# Helical minibinder contacts on a cro/C1-type protein

A helix-borne phenylalanine, set among nonpolar neighbours with arginines nearby, is the most distinctive residue of the site examined here. The target is an HTH cro/C1-type domain-containing protein from Roseobacteraceae, possibly a single domain of it, and the binder is a 72-residue minibinder. All structures and binding outcomes below come from computation, not from measurement.

Target sequence: MDLLTKEKLARRHDDSVEACAIRLRAARLMTGLSQADAAAEAGASNTALNNAERARNYPQTKVMRWLYRAHRVDFNFLLAGEFSQLPADVQSAIFAILSDMNETPATDQKSN

Starting binder: MSELEELLIRLQELLEEARKNGDSDLVEFLAEAYDNLESLIESNGDASEYYVFVYKFLIAEAKEEMEEAEDE

Here is the predicted structure of the unmutated complex.
Amino acid sequence: MDLLTKEKLARRHDDSVEACAIRLRAARLMTGLSQADAAAEAGASNTALNNAERARNYPQTKVMRWLYRAHRVDFNFLLAGEFSQLPADVQSAIFAILSDMNETPATDQKSN
Amino acid sequence: MSELEELLIRLQELLEEARKNGDSDLVEFLAEAYDNLESLIESNGDASEYYVFVYKFLIAEAKEEMEEAEDE
Repeated sequence: MDLLTKEKLARRHDDSVEACAIRLRAARLMTGLSQADAAAEAGASNTALNNAERARNYPQTKVMRWLYRAHRVDFNFLLAGEFSQLPADVQSAIFAILSDMNETPATDQKSN
Repeated sequence: MSELEELLIRLQELLEEARKNGDSDLVEFLAEAYDNLESLIESNGDASEYYVFVYKFLIAEAKEEMEEAEDE
């Protein structure tokens, strides 16, 4: 996958709540966890995680901390779309998921 | 002083407050954020606006979480 495609998929440097929601959902899908299980592991509100993935608000610090510690996805990716710092295996998985999401109409694919 | 350097100072203050509160998970997170911001400043990171946003947001969210803990 070339750099320009990665920049578009990650919405690089787009700090909007909409772009953040897309990156957050991709990161959670990479973990294989439901919203409820991800929220439980992060010690965060399931409602707050669901709202963040629906672009109603930015993610809680607890969610971002958990993704960094357990899954090596940092806040620079989540909040600003920067991706060159991501480990190569994480980057590959996330861009595969982002590519699949981009081909699917914008709908709530998972809740909870 | 640059905007990123102001944010570094604010982040240090929050880190010290989190340590006083005994919130070890938040302390670890803020310490990493501090190190990342410091490295950005050293690399002559004239802030693109997205880095300013990133650290402003992290500071605001950590402050809100600590205020919720203090109310308990």

The binder's helices 2 and 3 meet at that phenylalanine, the target's Phe75. Helix 3 also runs across the target's Leu79 and Tyr58, while helix 2 lies beside its Arg65 and Arg69. Each candidate carries one substitution in the binder and is compared with the running best, initially the starting design.

## Helix 3 along the nonpolar patch

The first candidate changes phenylalanine 53 to tyrosine, where the original ring packs against the target's Asp15 and Tyr58. Predicted binding is diminished. No reliable pose emerges, so the cause is uncertain, but the added hydroxyl may be poorly accommodated at the tip of the ring.

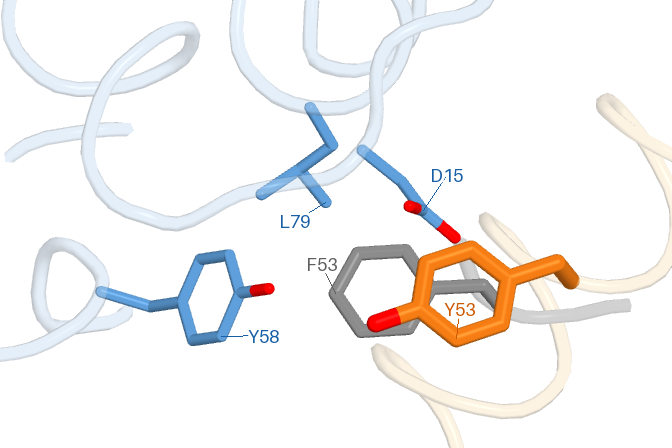
Phenylalanine 53 to tyrosine, with the old side chain in gray, the new one in orange, and the target's Asp15, Tyr58 and Leu79 in blue. In every panel, a dashed line is a polar contact in that particular model; the text follows the consensus of the predictions, so the two can differ.

The binder's Tyr55 rests against the target's Phe75. As a result of changing tyrosine 55 to tryptophan, predicted affinity is neither gained nor lost. The indole keeps that contact and hydrogen bonds to the target's Asn76. The pose shifts, however, and the salt bridge to the target's Arg69 passes from the binder's Asp25 to Glu32. Gains and losses appear to cancel.

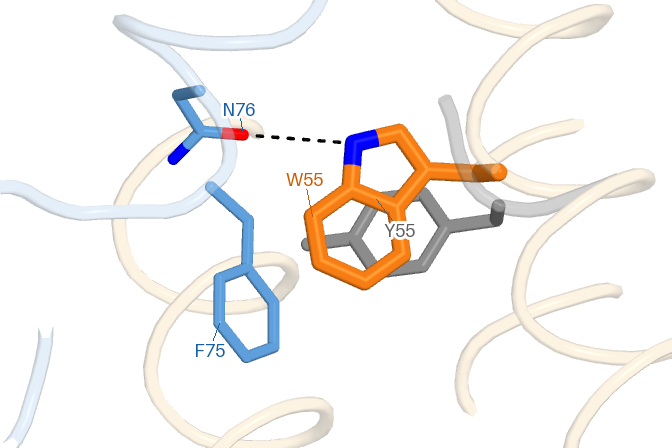
Tyrosine 55 to tryptophan, shown with the target's Phe75 and Asn76.

The binder's Phe57 sits against the target's Tyr58, Met64 and Leu79. If we change phenylalanine 57 to tryptophan, the model shows looser binding. The candidate cannot be placed with confidence, which suggests that this space suits a phenyl ring better than the bulkier indole.

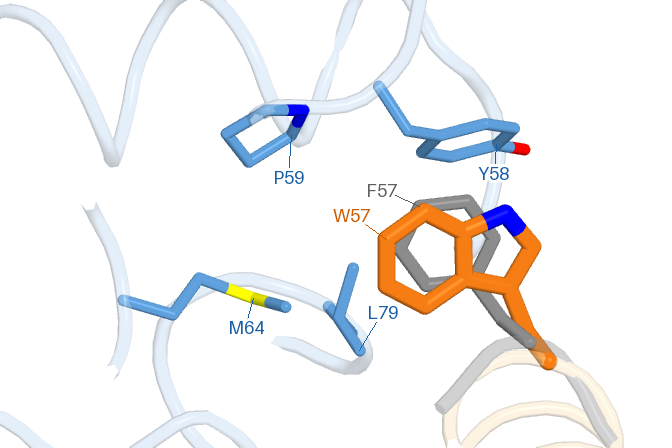
Phenylalanine 57 to tryptophan, shown with the target's Tyr58, Pro59, Met64 and Leu79.

The next substitution, leucine 58 to proline, replaces a side chain that contacts the target's Phe75 and Leu79. Predicted binding is greatly diminished, and the pose is unresolved. Proline lacks the backbone NH that helical hydrogen bonding requires, so it probably distorts helix 3 at the interface.

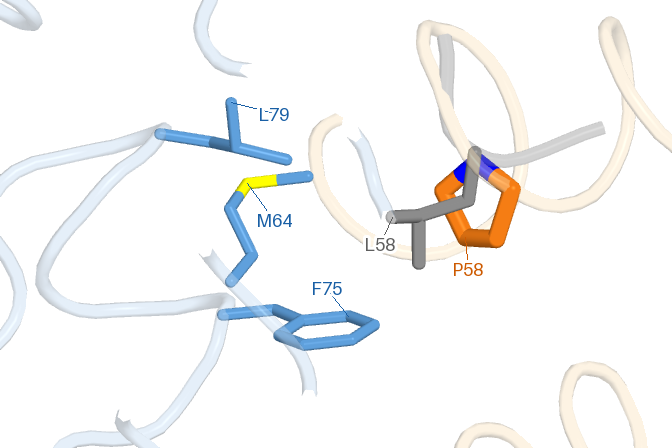
Leucine 58 to proline, shown with the target's Met64, Phe75 and Leu79.

Changing leucine 58 to valine alters the same contact with Phe75 and Leu79. Computed affinity is essentially unchanged. The shorter side chain still reaches Phe75 but not Leu79, and the binder's Val54 and Tyr55 pick up the target's Ala80 and Asn76, respectively. A smaller nonpolar residue seems adequate here, though Leu58 stays in the running best.

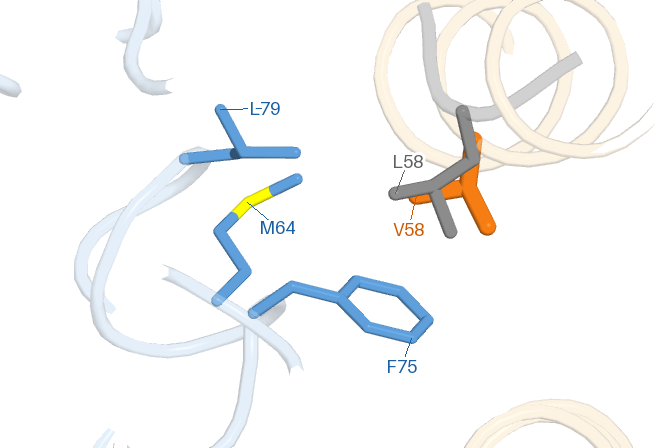
Leucine 58 to valine, shown with the target's Met64, Phe75 and Leu79.

If we change phenylalanine 53 to tryptophan, enlarging the ring beside the target's Asp15 and Tyr58, the prediction is steady binding. The indole retains both partners and adds the target's Leu79, but the binder's Phe57 loses Met64 and its Tyr50 loses a hydrogen bond to His13. This tolerance of a larger ring suggests that size alone was not tyrosine's problem.

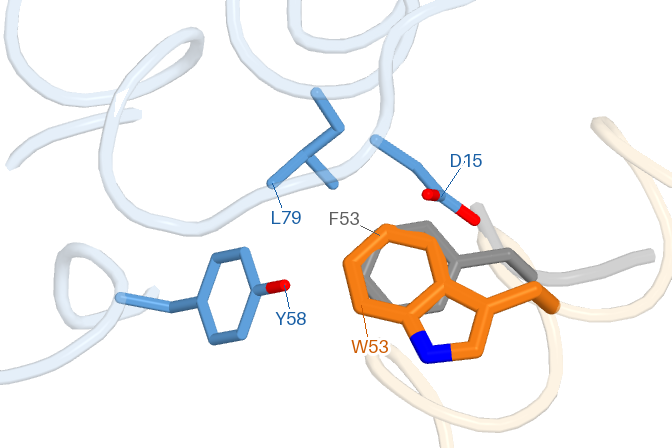
Phenylalanine 53 to tryptophan, shown with the target's Asp15, Tyr58 and Leu79.

Another candidate changes leucine 58 to aspartate, again at the contact with the target's Phe75 and Leu79. Predicted binding is sharply diminished, with no dependable pose. A carboxylate would have to shed water to sit against these nonpolar residues, a cost that neither leucine nor valine pays.

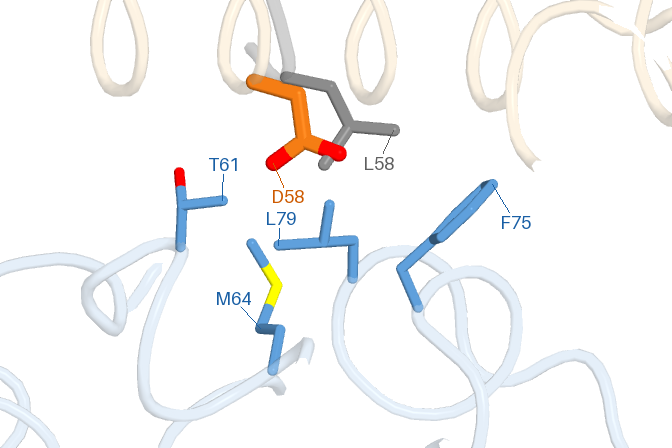
Leucine 58 to aspartate, laid onto the earlier design's pose, with the target's Thr61, Met64, Phe75 and Leu79.

Changing phenylalanine 53 to methionine puts a flexible chain where the ring meets the target's Asp15 and Tyr58. As a result, some predicted affinity is lost, and the model does not settle on a pose. Taken together, the variants at this position suggest a preference for a flat aromatic face without a hydroxyl.

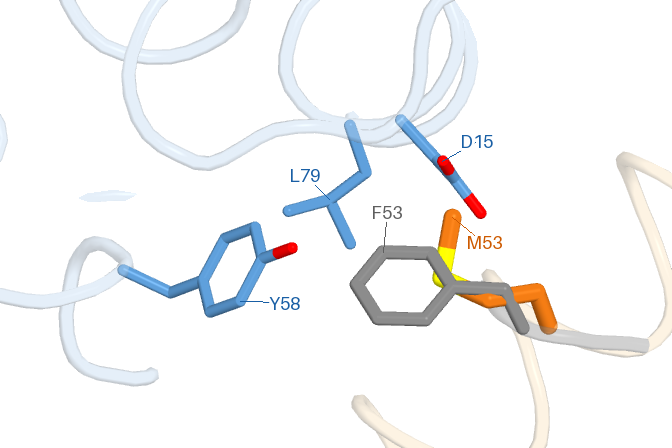
Phenylalanine 53 to methionine, shown with the target's Asp15, Tyr58 and Leu79.

## Helix 3 near the target's Ala80

The binder's Val54 packs against the target's Phe75 and Leu79. If we change valine 54 to threonine, the model shows tighter binding. Threonine has nearly the same shape and keeps both contacts. The binder's Tyr51 now touches the target's Ala80, while its Tyr50 loses the hydrogen bond to His13. A small reseating of the helix may be responsible, although the contacts do not clearly explain the gain. This candidate becomes the running best.

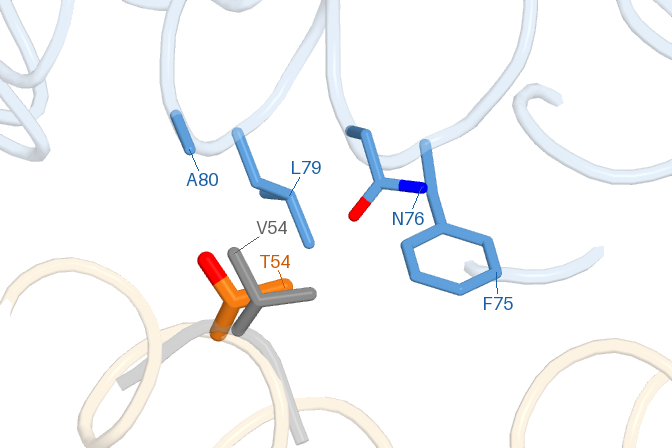
Valine 54 to threonine, shown with the target's Phe75, Asn76, Leu79 and Ala80.

In that design, the binder's Tyr51 touches the target's Ala80 and hydrogen bonds to its Glu82. With the substitution of tyrosine 51 to phenylalanine, predicted binding is greatly enhanced. The hydrogen bond is gone, and the ring packs against the target's His13, Ala80 and Glu82. On helix 2, Glu28 and Glu32 gain salt bridges to the target's Arg65, while the binder's Ala33, Thr54 and Tyr55 leave Phe75. Removing the hydroxyl plausibly lets the ring settle and the binder tilt toward better charge pairing. Phe51 joins Thr54 in the running best.

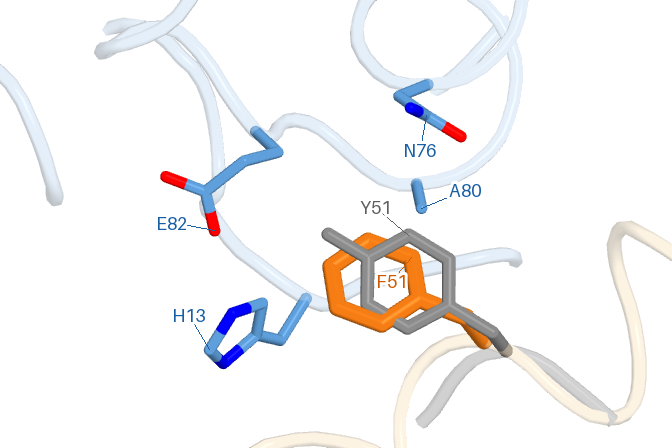
Tyrosine 51 to phenylalanine, shown with the target's His13, Asn76, Ala80 and Glu82.

## Helix 3 beside the target's Tyr58 and Thr61

The binder's Phe57 now lies against the target's Tyr58 and Leu79. As a result of changing phenylalanine 57 to arginine, much predicted affinity is lost. Arginine reaches the same residues, but the binder's Glu32 loses its salt bridge to Arg65 and its Asn36 loses a hydrogen bond to Tyr68. A charged, flexible chain is probably a poor replacement for the ring in this nonpolar space, even when the list of neighbours is unchanged.

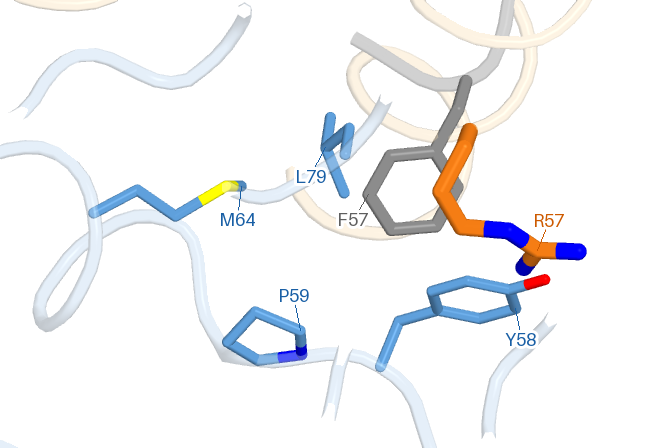
Phenylalanine 57 to arginine, shown with the target's Tyr58, Pro59, Met64 and Leu79.

Farther along helix 3, Glu65 hydrogen bonds to the target's Thr61. If we change glutamate 65 to tyrosine, the model shows steady binding. The ring only grazes the target's Thr61 and Arg65, so the original hydrogen bond appears to contribute little on balance. The running best is unchanged.

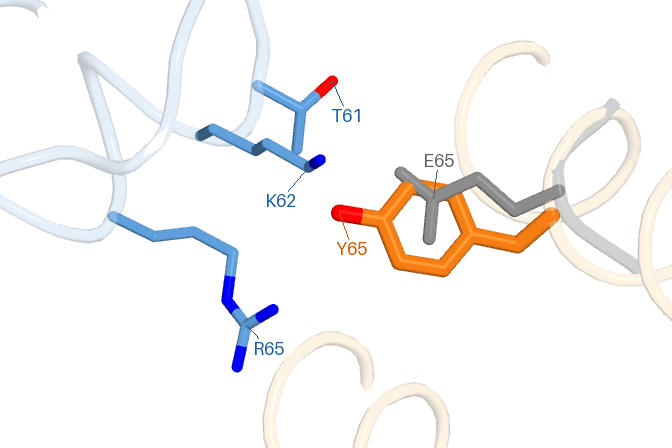
Glutamate 65 to tyrosine, shown with the target's Thr61, Lys62 and Arg65.

## Helix 2 and the target's arginines

The binder's Glu28 forms salt bridges with the target's Arg65 and Arg69. With the substitution of glutamate 28 to aspartate, predicted binding is strongly diminished. Aspartate makes no lasting contact with the target, and the binder's Glu32 also loses its bridge to Arg65. A new bridge from the binder's Asp25 to Arg69 does not compensate. The charge is the same, so the missing methylene probably leaves it out of reach.

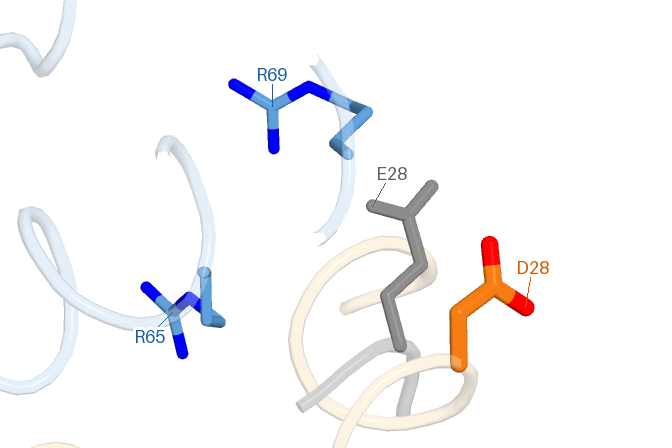
Glutamate 28 to aspartate, shown with the target's Arg65 and Arg69.

Changing glutamate 28 to asparagine places a neutral amide at the same arginine pair. Computed affinity falls steeply. Asparagine holds no stable contact, and the binder's Glu32 loses its bridges to both arginines. Both shorter side chains therefore point to a need for reach, and the charge is likely to matter as well.

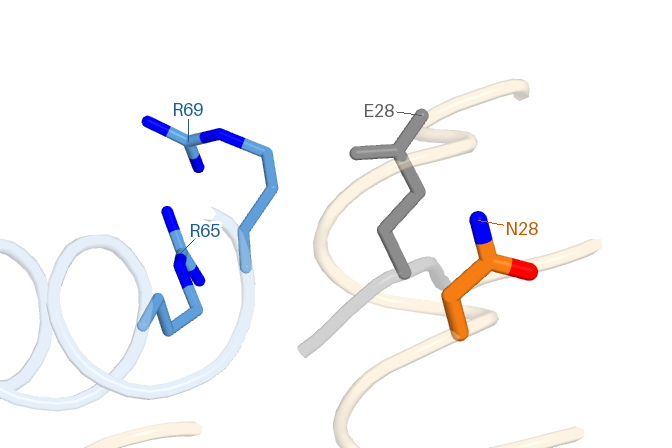
Glutamate 28 to asparagine, shown with the target's Arg65 and Arg69.

The binder's Phe29 packs against the target's Thr61, Arg65 and Phe75. If we change phenylalanine 29 to arginine, the prediction is much looser binding. No convincing pose is found. The substitution removes an aromatic partner for Phe75 and brings a positive charge near Arg65, and either could be responsible.

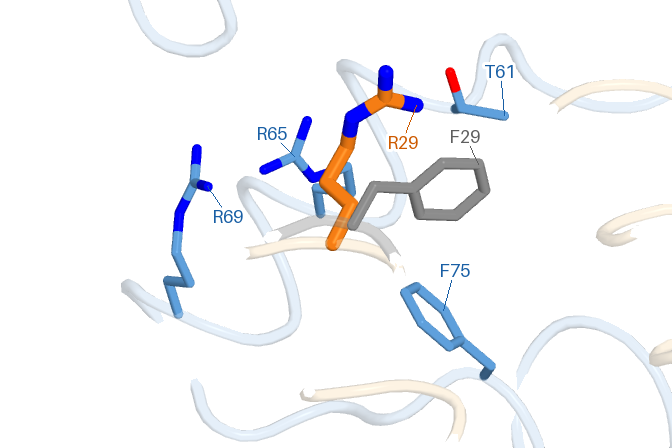
Phenylalanine 29 to arginine, laid onto the earlier design's pose, with the target's Thr61, Arg65, Arg69 and Phe75.

## Polar groups along helix 3

The next candidate changes tyrosine 50 to phenylalanine, at a ring that leans on the target's His13. Predicted binding is greatly diminished. The His13 contact persists, but the binder's Glu28 and Glu32 both lose their bridges to the target's Arg65. The hydroxyl makes no hydrogen bond to the target in the running best, so local contacts do not explain the effect. The same chemical change has the opposite predicted result at position 51.

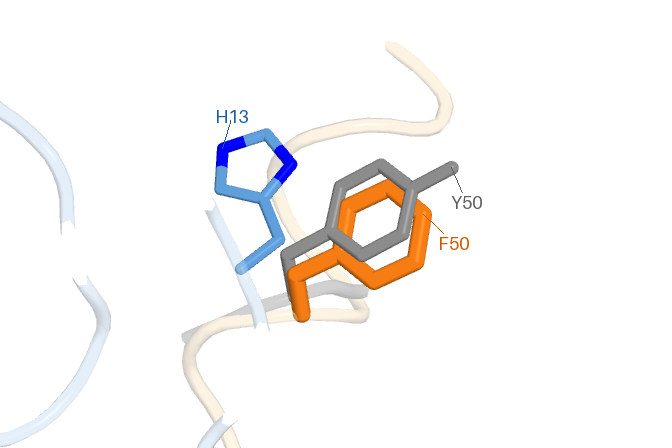
Tyrosine 50 to phenylalanine, shown with the target's His13.

In the running best, Tyr55 hydrogen bonds to the target's Asn76. As a result of changing tyrosine 55 to leucine, much predicted affinity is lost, and the pose becomes uncertain. Leucine has neither a ring nor a hydrogen-bonding group. Tryptophan, tolerated in the starting design, has both, so one or both features probably matter.

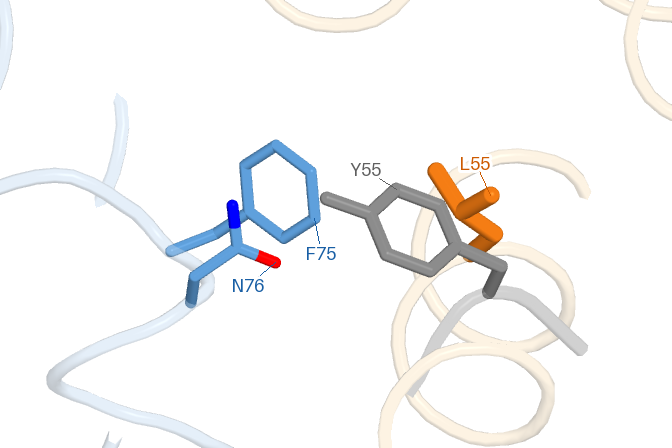
Tyrosine 55 to leucine, shown with the target's Phe75 and Asn76.

If we change glutamate 65 to lysine, reversing the charge of the residue that hydrogen bonds to the target's Thr61, the model shows tighter binding. Lysine also hydrogen bonds to Thr61 and additionally packs against it. Its long, flexible chain may combine the two interactions in a way that neither glutamate nor tyrosine does. Lys65 is carried forward.

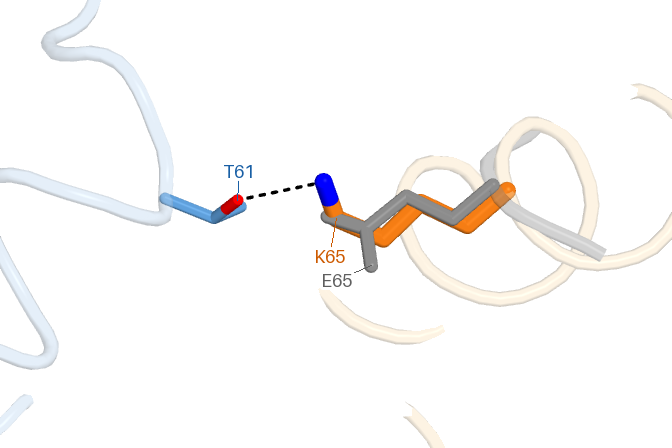
Glutamate 65 to lysine, shown with the target's Thr61.

## The assembled interface

The best design overall combines valine 54 to threonine, tyrosine 51 to phenylalanine and glutamate 65 to lysine. Its predicted binding is far stronger than that of the starting design, and its interface is modelled with confidence.

Final binder: MSELEELLIRLQELLEEARKNGDSDLVEFLAEAYDNLESLIESNGDASEYFVFTYKFLIAEAKEKMEEAEDE

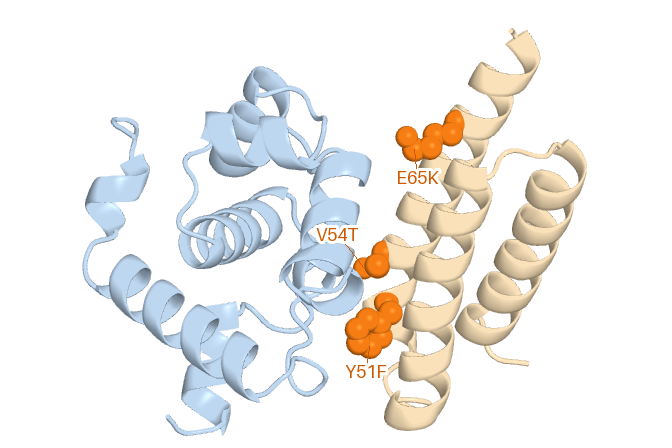
The whole final complex, with the target in pale blue, the binder in pale orange, and the side chains that differ from the start as orange spheres.

The predictions favor a nonpolar centre over the target's Phe75, Leu79 and Tyr58. On the binder, this means phenylalanine at 29 and 57, phenylalanine or tryptophan at 53, and leucine or valine at 58, with threonine preferred to valine at 54. Beside it, they favor phenylalanine at 51 against the target's His13, Ala80 and Glu82, while position 50 keeps its tyrosine.

Around that centre, the predictions favor polar side chains with enough reach. Glutamate at 28, accompanied by Asp25 and Glu32, pairs with the target's arginines. A hydrogen-bonding aromatic at 55 meets the target's Asn76, and lysine at 65 meets its Thr61. The predictions disfavor charge at binder positions 29, 57 and 58, proline within helix 3, a shorter side chain at 28, tyrosine or methionine at 53, leucine at 55, and a larger ring at 57.